# Reviewing a minibinder interface with a MarR family regulator

The starting design is a 65-residue minibinder that lays two helices against a MarR family transcriptional regulator from Alphaproteobacteria.

Target sequence: MAARTPAKGDNLRHQALALEKAIRRIVRANDVQSRAVAKQCGLTSAQLVICRGIHELGEVTTTALSAYADLSAATVVTVLDNLEMRGLIERYRSLADRRIVHTRLTETGRTIMAKAPRPLGEAALKRLKALDADARRGLVASAAHVADLLERDVPEQAAPPAGQPLAPARSAR

Starting design: NELIRELKERIKGLSKILFKLWQAIMKEEGKGNEEMAEKLKRIQQRVFRIYKALMRRLNEVKAAQ

Structure prediction before any mutation:
Amino acid sequence: MAARTPAKGDNLRHQALALEKAIRRIVRANDVQSRAVAKQCGLTSAQLVICRGIHELGEVTTTALSAYADLSAATVVTVLDNLEMRGLIERYRSLADRRIVHTRLTETGRTIMAKAPRPLGEAALKRLKALDADARRGLVASAAHVADLLERDVPEQAAPPAGQPLAPARSAR
Amino acid sequence: NELIRELKERIKGLSKILFKLWQAIMKEEGKGNEEMAEKLKRIQQRVFRIYKALMRRLNEVKAAQ
Repeated sequence: MAARTPAKGDNLRHQALALEKAIRRIVRANDVQSRAVAKQCGLTSAQLVICRGIHELGEVTTTALSAYADLSAATVVTVLDNLEMRGLIERYRSLADRRIVHTRLTETGRTIMAKAPRPLGEAALKRLKALDADARRGLVASAAHVADLLERDVPEQAAPPAGQPLAPARSAR
Repeated sequence: NELIRELKERIKGLSKILFKLWQAIMKEEGKGNEEMAEKLKRIQQRVFRIYKALMRRLNEVKAAQ
């Protein structure tokens, strides 16, 4: 890392490789954290994502949740049925258009989601808080730019917020 | 409306019961008590059918107004 001149034409290659490695580590860390939070809440990963979508977006439709979670409508319906049977959500018809069914968290569902660890995790939040404000803003901006780079290669129908893991999804009980 | 209020209160109570049943099921599964967990799941399904019937009734009453 001293003032050594970079090798000819290799600077971009090294940066690309380093970025690829960083992305892989981020995806793995996020998957590990998501599975741990789901297990702590007694939910599958799909159930957790749907609950987070309802929590963050408020009253939502099945279509909106399908886009948010990057799951088929059939899968979303099955997840919602299970969550409703557990008393975590309720479904009701829109007053403005009774053909539309809305989903919202119950009081219990809201309490569980408020207590659930954030996707970033407690240790990472502490480290983020420990940065000065400028460093924190720079980190967030750089992470957003990386996300933008990756999303340009994703087909238009894909929902950007969920991101797909590199490894195939495995069913977890 | 008093009927709507009563239906909402019963539904809220059933939702809380459904959650407690789910917690009990998870606890028994964690202990390896598959037989008890299955019994609780059958009770949960019966309570859920009552919950859905009340939700349908509430929707009917609201539509009539």

All structures and binding effects described here come from computation, and none has been measured.

On the binder's first helix, Leu18 rests against target Met85, Phe19 sits among target Leu88, Thr108 and Ile112, and Trp22 lies against target Gly42 and Arg86. On the second helix, Gln44 and Phe48 also meet Met85, while Phe48, Tyr51 and Lys52 surround target Glu84. Tyr51 forms a hydrogen bond with that glutamate, and Lys52 forms a salt bridge with it while sitting near the like charge of target Arg91.

Each trial makes one or more replacements in the current lead, the best design up to that point, and is judged against it.

## Around target Glu84 and Met85

Trial 1 makes K52L, which is predicted to impair binding severely. Leucine would remove the repulsion from target Arg91, but it cannot form the salt bridge to Glu84, and the variant has no reliable placement on the target. The charge pair probably matters more than the nearby repulsion.

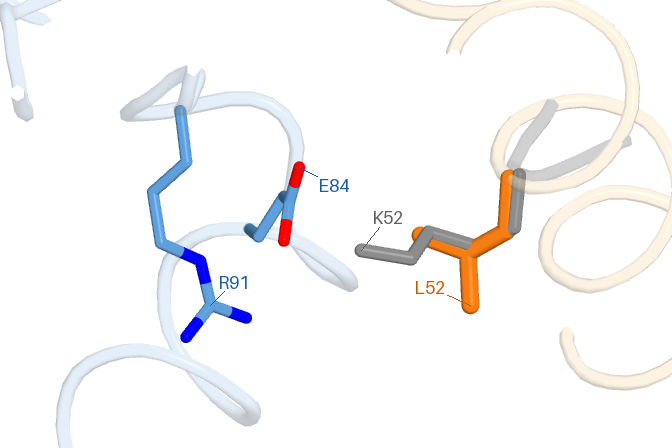
K52L overlaid on the earlier pose, with the old side chain gray, the new one orange, and target Glu84 and Arg91 blue. Each close-up shows one of several predicted models, with close polar atoms joined by dashes; only those that persist from model to model count as bonds in the text.

Trial 2, F48A, ranks far lower than the starting design. The binder's phenylalanine covers target Glu84 and Met85, neighbors on one helix, and alanine leaves only a methyl group in its place. No dependable complex emerges, which suggests that the surface buried by the ring helps seat the binder.

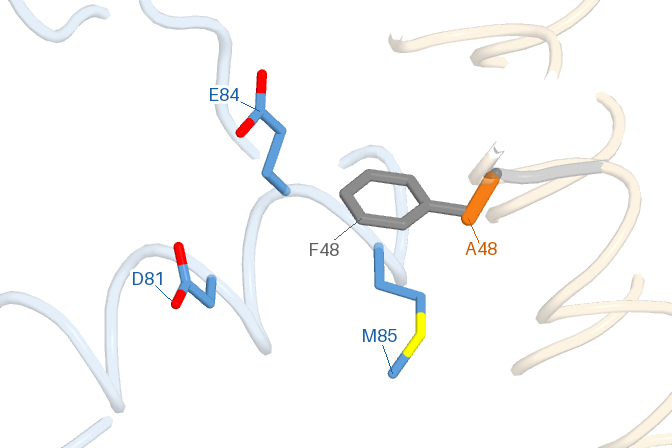
F48A superimposed on the earlier pose, beside target Asp81, Glu84 and Met85.

Trial 3 combines K12N, F48Q and N59Y, and predicted affinity is much lower. In the current lead, binder Lys12 only grazes target Glu107, as Asn59 does target Arg98. Exchanging the Phe48 ring for a polar amide is a plausible cause, but the variant's position is uncertain and the three effects cannot be separated.

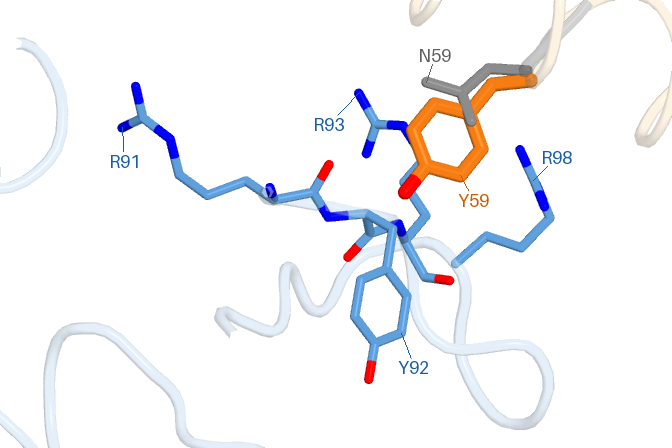
N59Y overlaid on the earlier pose, near target Arg91, Tyr92, Arg93 and Arg98.

With Q44R, F48L and Y51F in trial 4, predicted binding is far weaker. All three lie on the second helix, facing target Glu84 or Met85. Arginine brings a charge beside the methionine, leucine offers less surface than the ring, and phenylalanine lacks the hydroxyl that bonds to Glu84. Any of these could contribute, and there is no trustworthy model to distinguish them.

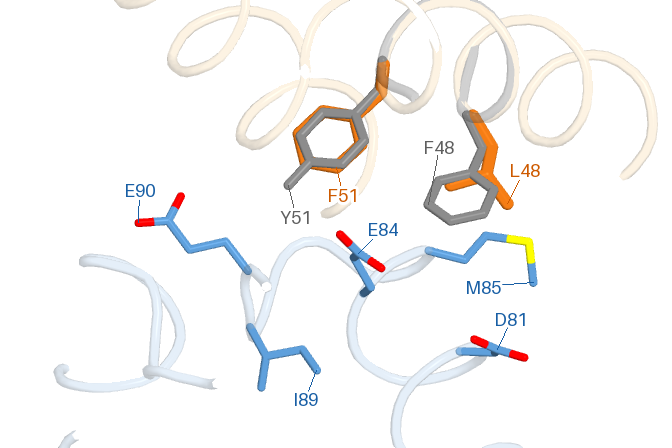
Y51F and F48L set onto the earlier pose, with target Asp81, Glu84, Met85, Ile89 and Glu90.

Trial 5 pairs L18K with F48L and is computed to be strongly unfavorable. Binder Leu18 and Phe48 approach target Met85 from different helices, giving it nonpolar surroundings. Charging one side and trimming the other probably spoils that shelter, although the variant cannot be placed well enough to show it.

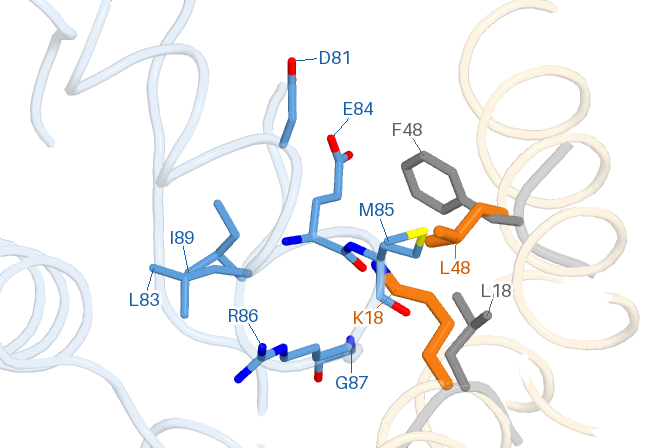
L18K and F48L overlaid on the earlier pose, around target Glu84, Met85, Arg86 and Gly87.

## The first helix and target Thr106 to Ile112

Trial 6 introduces S15Y and A63Y, and the design ranks far lower. Binder Ser15 brushes target Gly87 and Thr106, while Ala63, near the end of the second helix, just reaches target Arg98. A bulky ring may not fit at one or both sites, but without a settled binding mode, crowding remains a guess.

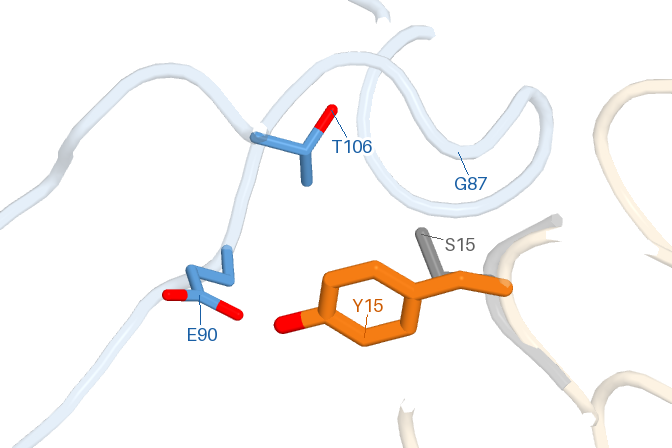
S15Y superimposed on the earlier pose, near target Gly87, Glu90 and Thr106.

Trial 7 tests K12L alone, and predicted affinity is sharply lower. Binder Lys12 makes only glancing contact with target Glu107, yet the leucine variant has no well-defined docking position. So small a contact does not explain so large a loss, though longer-range attraction to the glutamate may play a part.

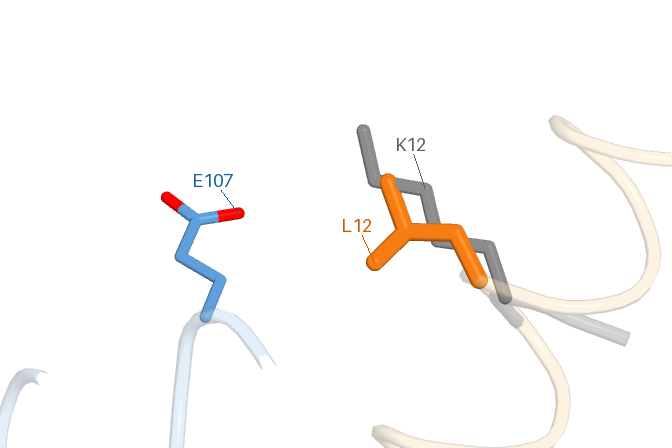
K12L beside target Glu107.

In trial 8, K12M is predicted to impair binding, though less severely than leucine. The complex is again uncertain. Methionine is unbranched and flexible like lysine, but offers target Glu107 neither a charge nor a hydrogen bond donor. Both single replacements suggest that a nonpolar side chain suits this position poorly.

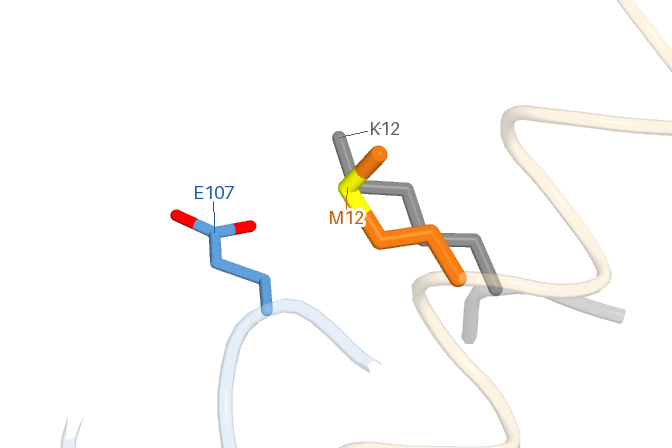
K12M beside target Glu107.

Trial 9 brings together K12R, F19N and Y51R, and predicted binding is essentially unchanged. Binder Arg12 lies against target Glu107 and forms a salt bridge with it. Asn19 keeps the contact with target Thr108, gives up Leu88 and Ile112, and makes hydrogen bonds to the backbone of Arg86. Arg51 leaves target Glu84 for a salt bridge with Glu90. Binder Ser15 and Leu18 also settle against target Thr106 and Gly87, respectively. The gains may simply offset the lost aromatic contacts, and the starting design remains the current lead.

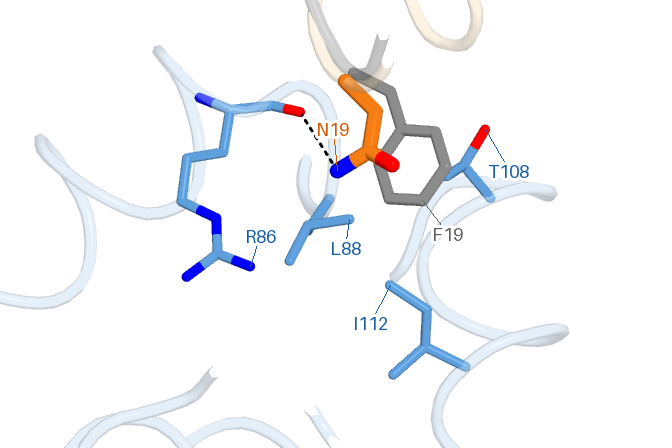
F19N among target Arg86, Leu88, Thr108 and Ile112.

Trial 10 combines K12Q, F19Y and A63V, and predicted affinity is higher. Binder Gln12 forms a hydrogen bond with target Glu107, which lysine only grazes. Tyr19 keeps the ring's contacts with target Leu88, Thr108 and Ile112, and its backbone now bonds to that of Arg86. Since that bond does not use the new hydroxyl, it may reflect a small shift in seating. Val63 only skims target Leu95 and Arg98.

Elsewhere, binder Lys52 is no longer close to target Arg91, although binder Lys62 now approaches the like charge of target Arg104. Adding hydrogen bonds while keeping the aromatic contacts is a plausible explanation, but no single replacement can take the credit. All three are carried forward in the current lead.

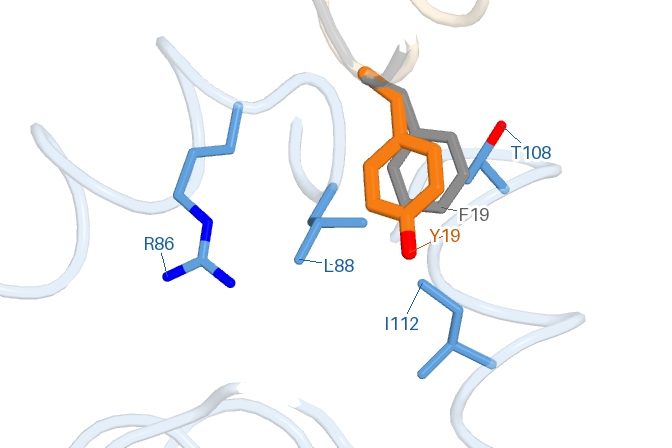
F19Y among target Arg86, Leu88, Thr108 and Ile112.

## The center and its flanks at target Arg86 and Arg93

Trial 11 applies K52L to this new background, where it ranks far lower. Binder Lys52 still forms its salt bridge with target Glu84, and here there is no close repulsion from Arg91 to relieve. The binder once more lacks a reliable placement, strengthening the inference that this charge pair anchors it.

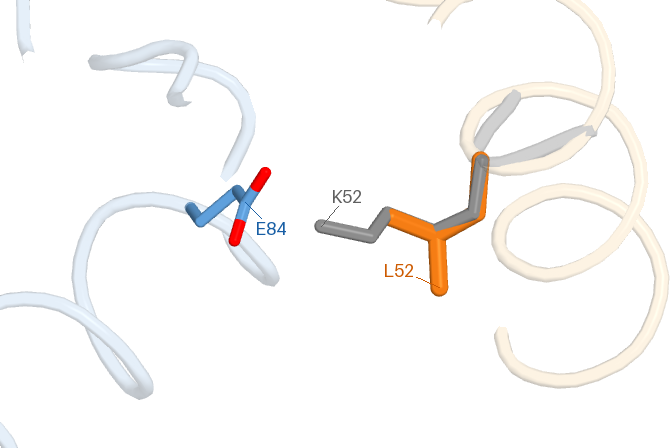
K52L overlaid on the earlier pose, facing target Glu84.

Trial 12, F48M, is computed to be highly unfavorable. Methionine is hydrophobic and fairly large, but no convincing complex results. Taken with the alanine variant, this suggests that target Glu84 and Met85 are best covered by a broad, rigid ring, and that nonpolar character alone is insufficient.

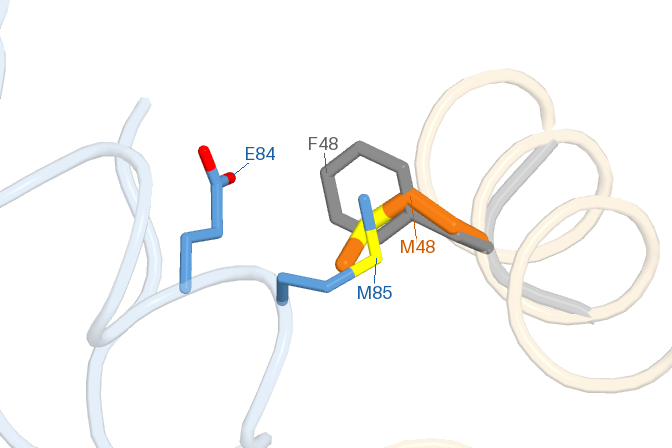
F48M set onto the earlier pose, against target Glu84 and Met85.

Trial 13 makes W22E, M55E and N59I, and predicted binding is much weaker. In the current lead, binder Trp22 leans on target Arg86, Met55 rests against target Glu90, and Asn59 lightly meets target Arg93, Leu95 and Arg98. Glutamate at position 55 would put two acids together, a likely penalty, but the variant's geometry is unresolved and the other replacements may contribute.

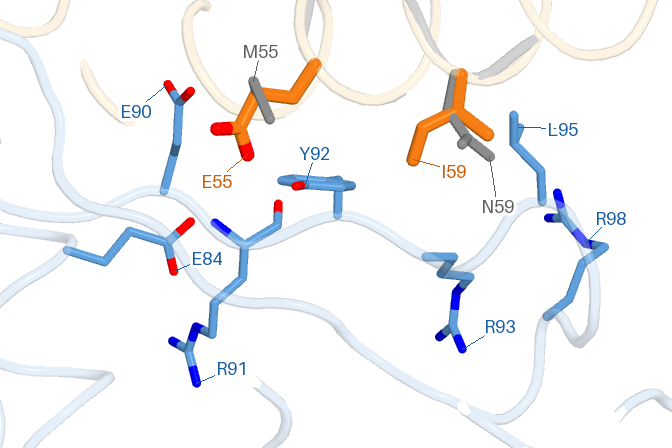
M55E and N59I overlaid on the earlier pose, along target Glu90 to Arg93, Leu95 and Arg98.

Trial 14 pairs W22Y with N59W and is predicted to improve binding. Binder Tyr22 stays against target Arg86 and adds hydrogen bonds to it and to the backbone of Gly42. On the other flank, Trp59 lies against target Arg93 and Arg98 and bonds to the Arg93 backbone, where asparagine makes only marginal contact. Tryptophan suits such a site because it offers arginines a broad aromatic face and also carries a hydrogen bond donor. The gain belongs to the pair, and it comes despite binder Lys52 drawing near target Arg91 again. Both replacements join the current lead.

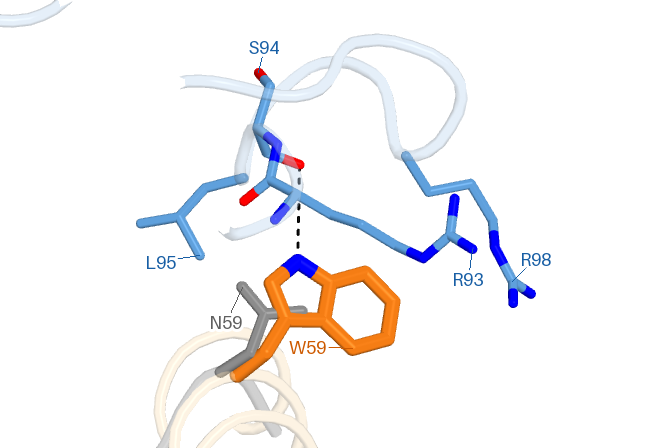
N59W with target Arg93, Ser94, Leu95 and Arg98.

With Y22G and K62E in trial 15, the design ranks about level with the current lead. Binder Gly22 loses the tyrosine's interactions with target Gly42 and Arg86, while Glu62 touches target Leu95 as lysine does. Binder Lys52 moves away from target Arg91, and Met55 loses contact with target Tyr92. Either Tyr22 contributes less than its contacts imply, or the charge reversal near a basic part of the target compensates. Neither replacement is kept.

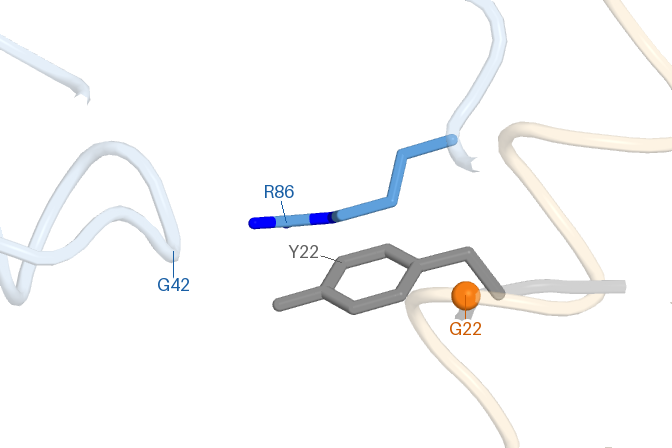
Y22G beside target Gly42 and Arg86.

## The second helix along target Met85 to Tyr92

Trial 16 introduces K8F, Q44T and R56Q, and predicted affinity is far lower. Binder Lys8 and Arg56 have no persistent partner on the target, whereas Gln44 lies against Met85. The shorter, branched threonine may fail to preserve that contact. However, the variant also sheds two positive charges and cannot be positioned reliably, so the cause stays open.

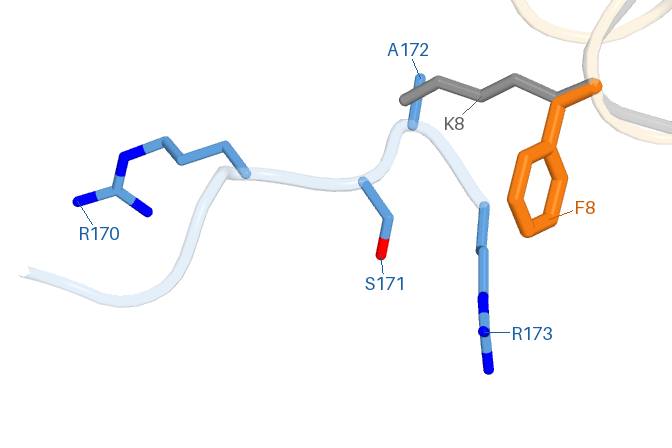
K8F superimposed on the earlier pose, with target Arg170, Ser171, Ala172 and Arg173.

Trial 17 tests Y51K alone, and predicted binding is stronger. In the current lead, binder Tyr51 touches target Glu84 without its original hydrogen bond. Lysine instead lies along Glu90, on a target strand, and forms a salt bridge. Binder Lys52 gains a hydrogen bond to the backbone of target Arg91 and no longer sits close to its charge. On the first helix, Gln12 and Ser15 fit more closely against target Glu107 and Thr106, though Tyr22 loses its bond to Gly42.

The likely advantage is that target Glu84 and Glu90 now each have a lysine partner. Arginine reaches Glu90 in trial 9 too, but the accompanying replacements obscure its effect. Y51K enters the current lead.

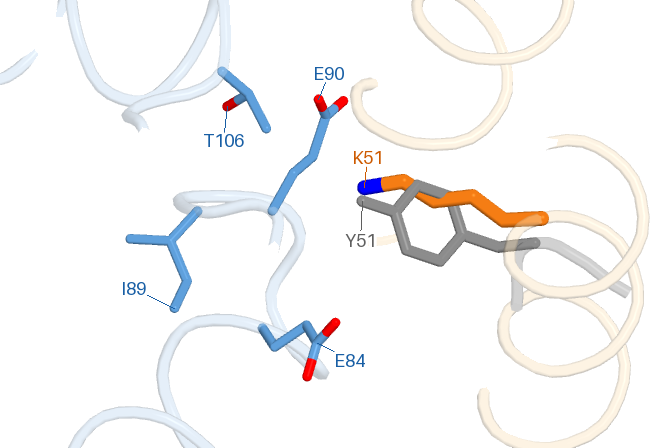
Y51K with target Glu84, Ile89, Glu90 and Thr106.

In trial 18, Q44Y is predicted to impair binding greatly. Binder Gln44 at this stage both touches target Met85 and forms a hydrogen bond with its backbone. A large, stiff tyrosine probably cannot reproduce the amide's geometry, although no dependable structure is available to confirm this.

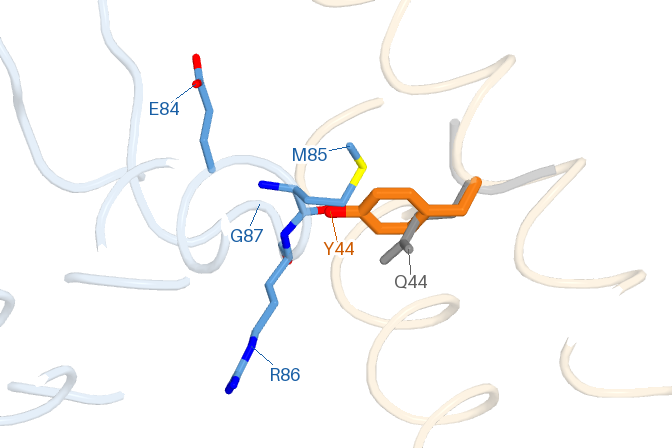
Q44Y overlaid on the earlier pose, beside target Glu84, Met85, Arg86 and Gly87.

Trial 19 combines Y22F and M55Y, and the variant ranks far lower. Binder Phe22 remains against target Arg86 but loses the hydrogen bond. Tyr55 keeps methionine's contact with target Glu90, adds a hydrogen bond to it and reaches Tyr92, while binder Gln45 meets target Met85. However, binder Lys52 and Trp59 lose their bonds to the backbones of target Arg91 and Ser94, respectively. Since glycine at position 22 is tolerated alongside K62E, the missing hydroxyl is a doubtful explanation by itself. The bulkier Tyr55 may disturb its neighbors, but neither replacement is tested alone.

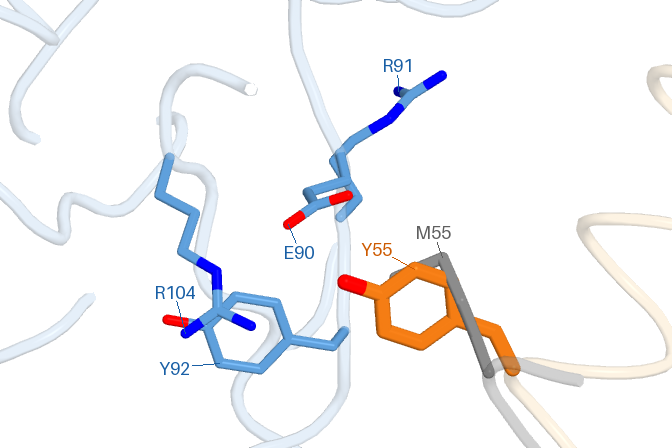
M55Y with target Glu90, Arg91, Tyr92 and Arg104.

## The interface as a whole

The best design overall comes from trial 17. It carries K12Q, F19Y, W22Y, Y51K, N59W and A63V, its predicted binding is far stronger than that of the starting design, and its interface is modelled with confidence.

Final design: NELIRELKERIQGLSKILYKLYQAIMKEEGKGNEEMAEKLKRIQQRVFRIKKALMRRLWEVKVAQ

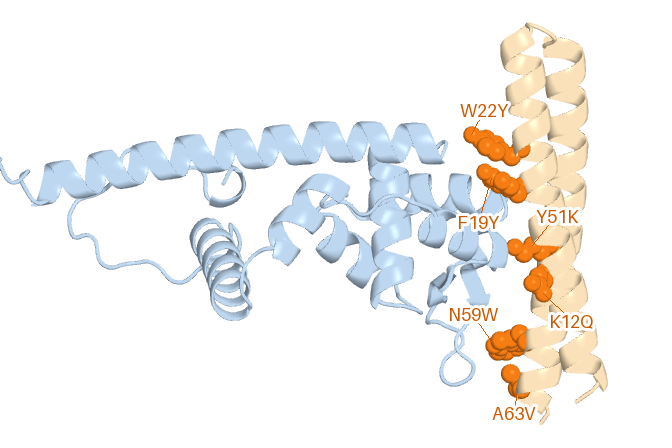
The whole final complex, with the target pale blue, the binder pale orange and the side chains that differ from the start as orange spheres.

At the center, the predictions favor a binder that encloses target Met85 and pairs with the nearby glutamates. That means phenylalanine at binder position 48, glutamine at 44 to reach the Met85 backbone, and lysines at 51 and 52 for target Glu90 and Glu84. Single replacements support each of these choices. They also argue against a nonpolar residue at position 12, where glutamine or a basic side chain can engage target Glu107.

On the flanks, the evidence comes from combined replacements and is less specific. The predictions favor Tyr19 against the target's Leu88, Thr108 and Ile112 patch, and Trp59 against Arg93 and Arg98. Tyr22 complements target Arg86, though it appears dispensable in at least one combination.

The changes to avoid, by these predictions, are removing the ring at binder position 48 or the charge at 52, putting tyrosine at 44, and placing leucine or methionine at 12. More tentatively, the predictions favor keeping position 15 small, position 18 nonpolar, and position 55 flexible and uncharged.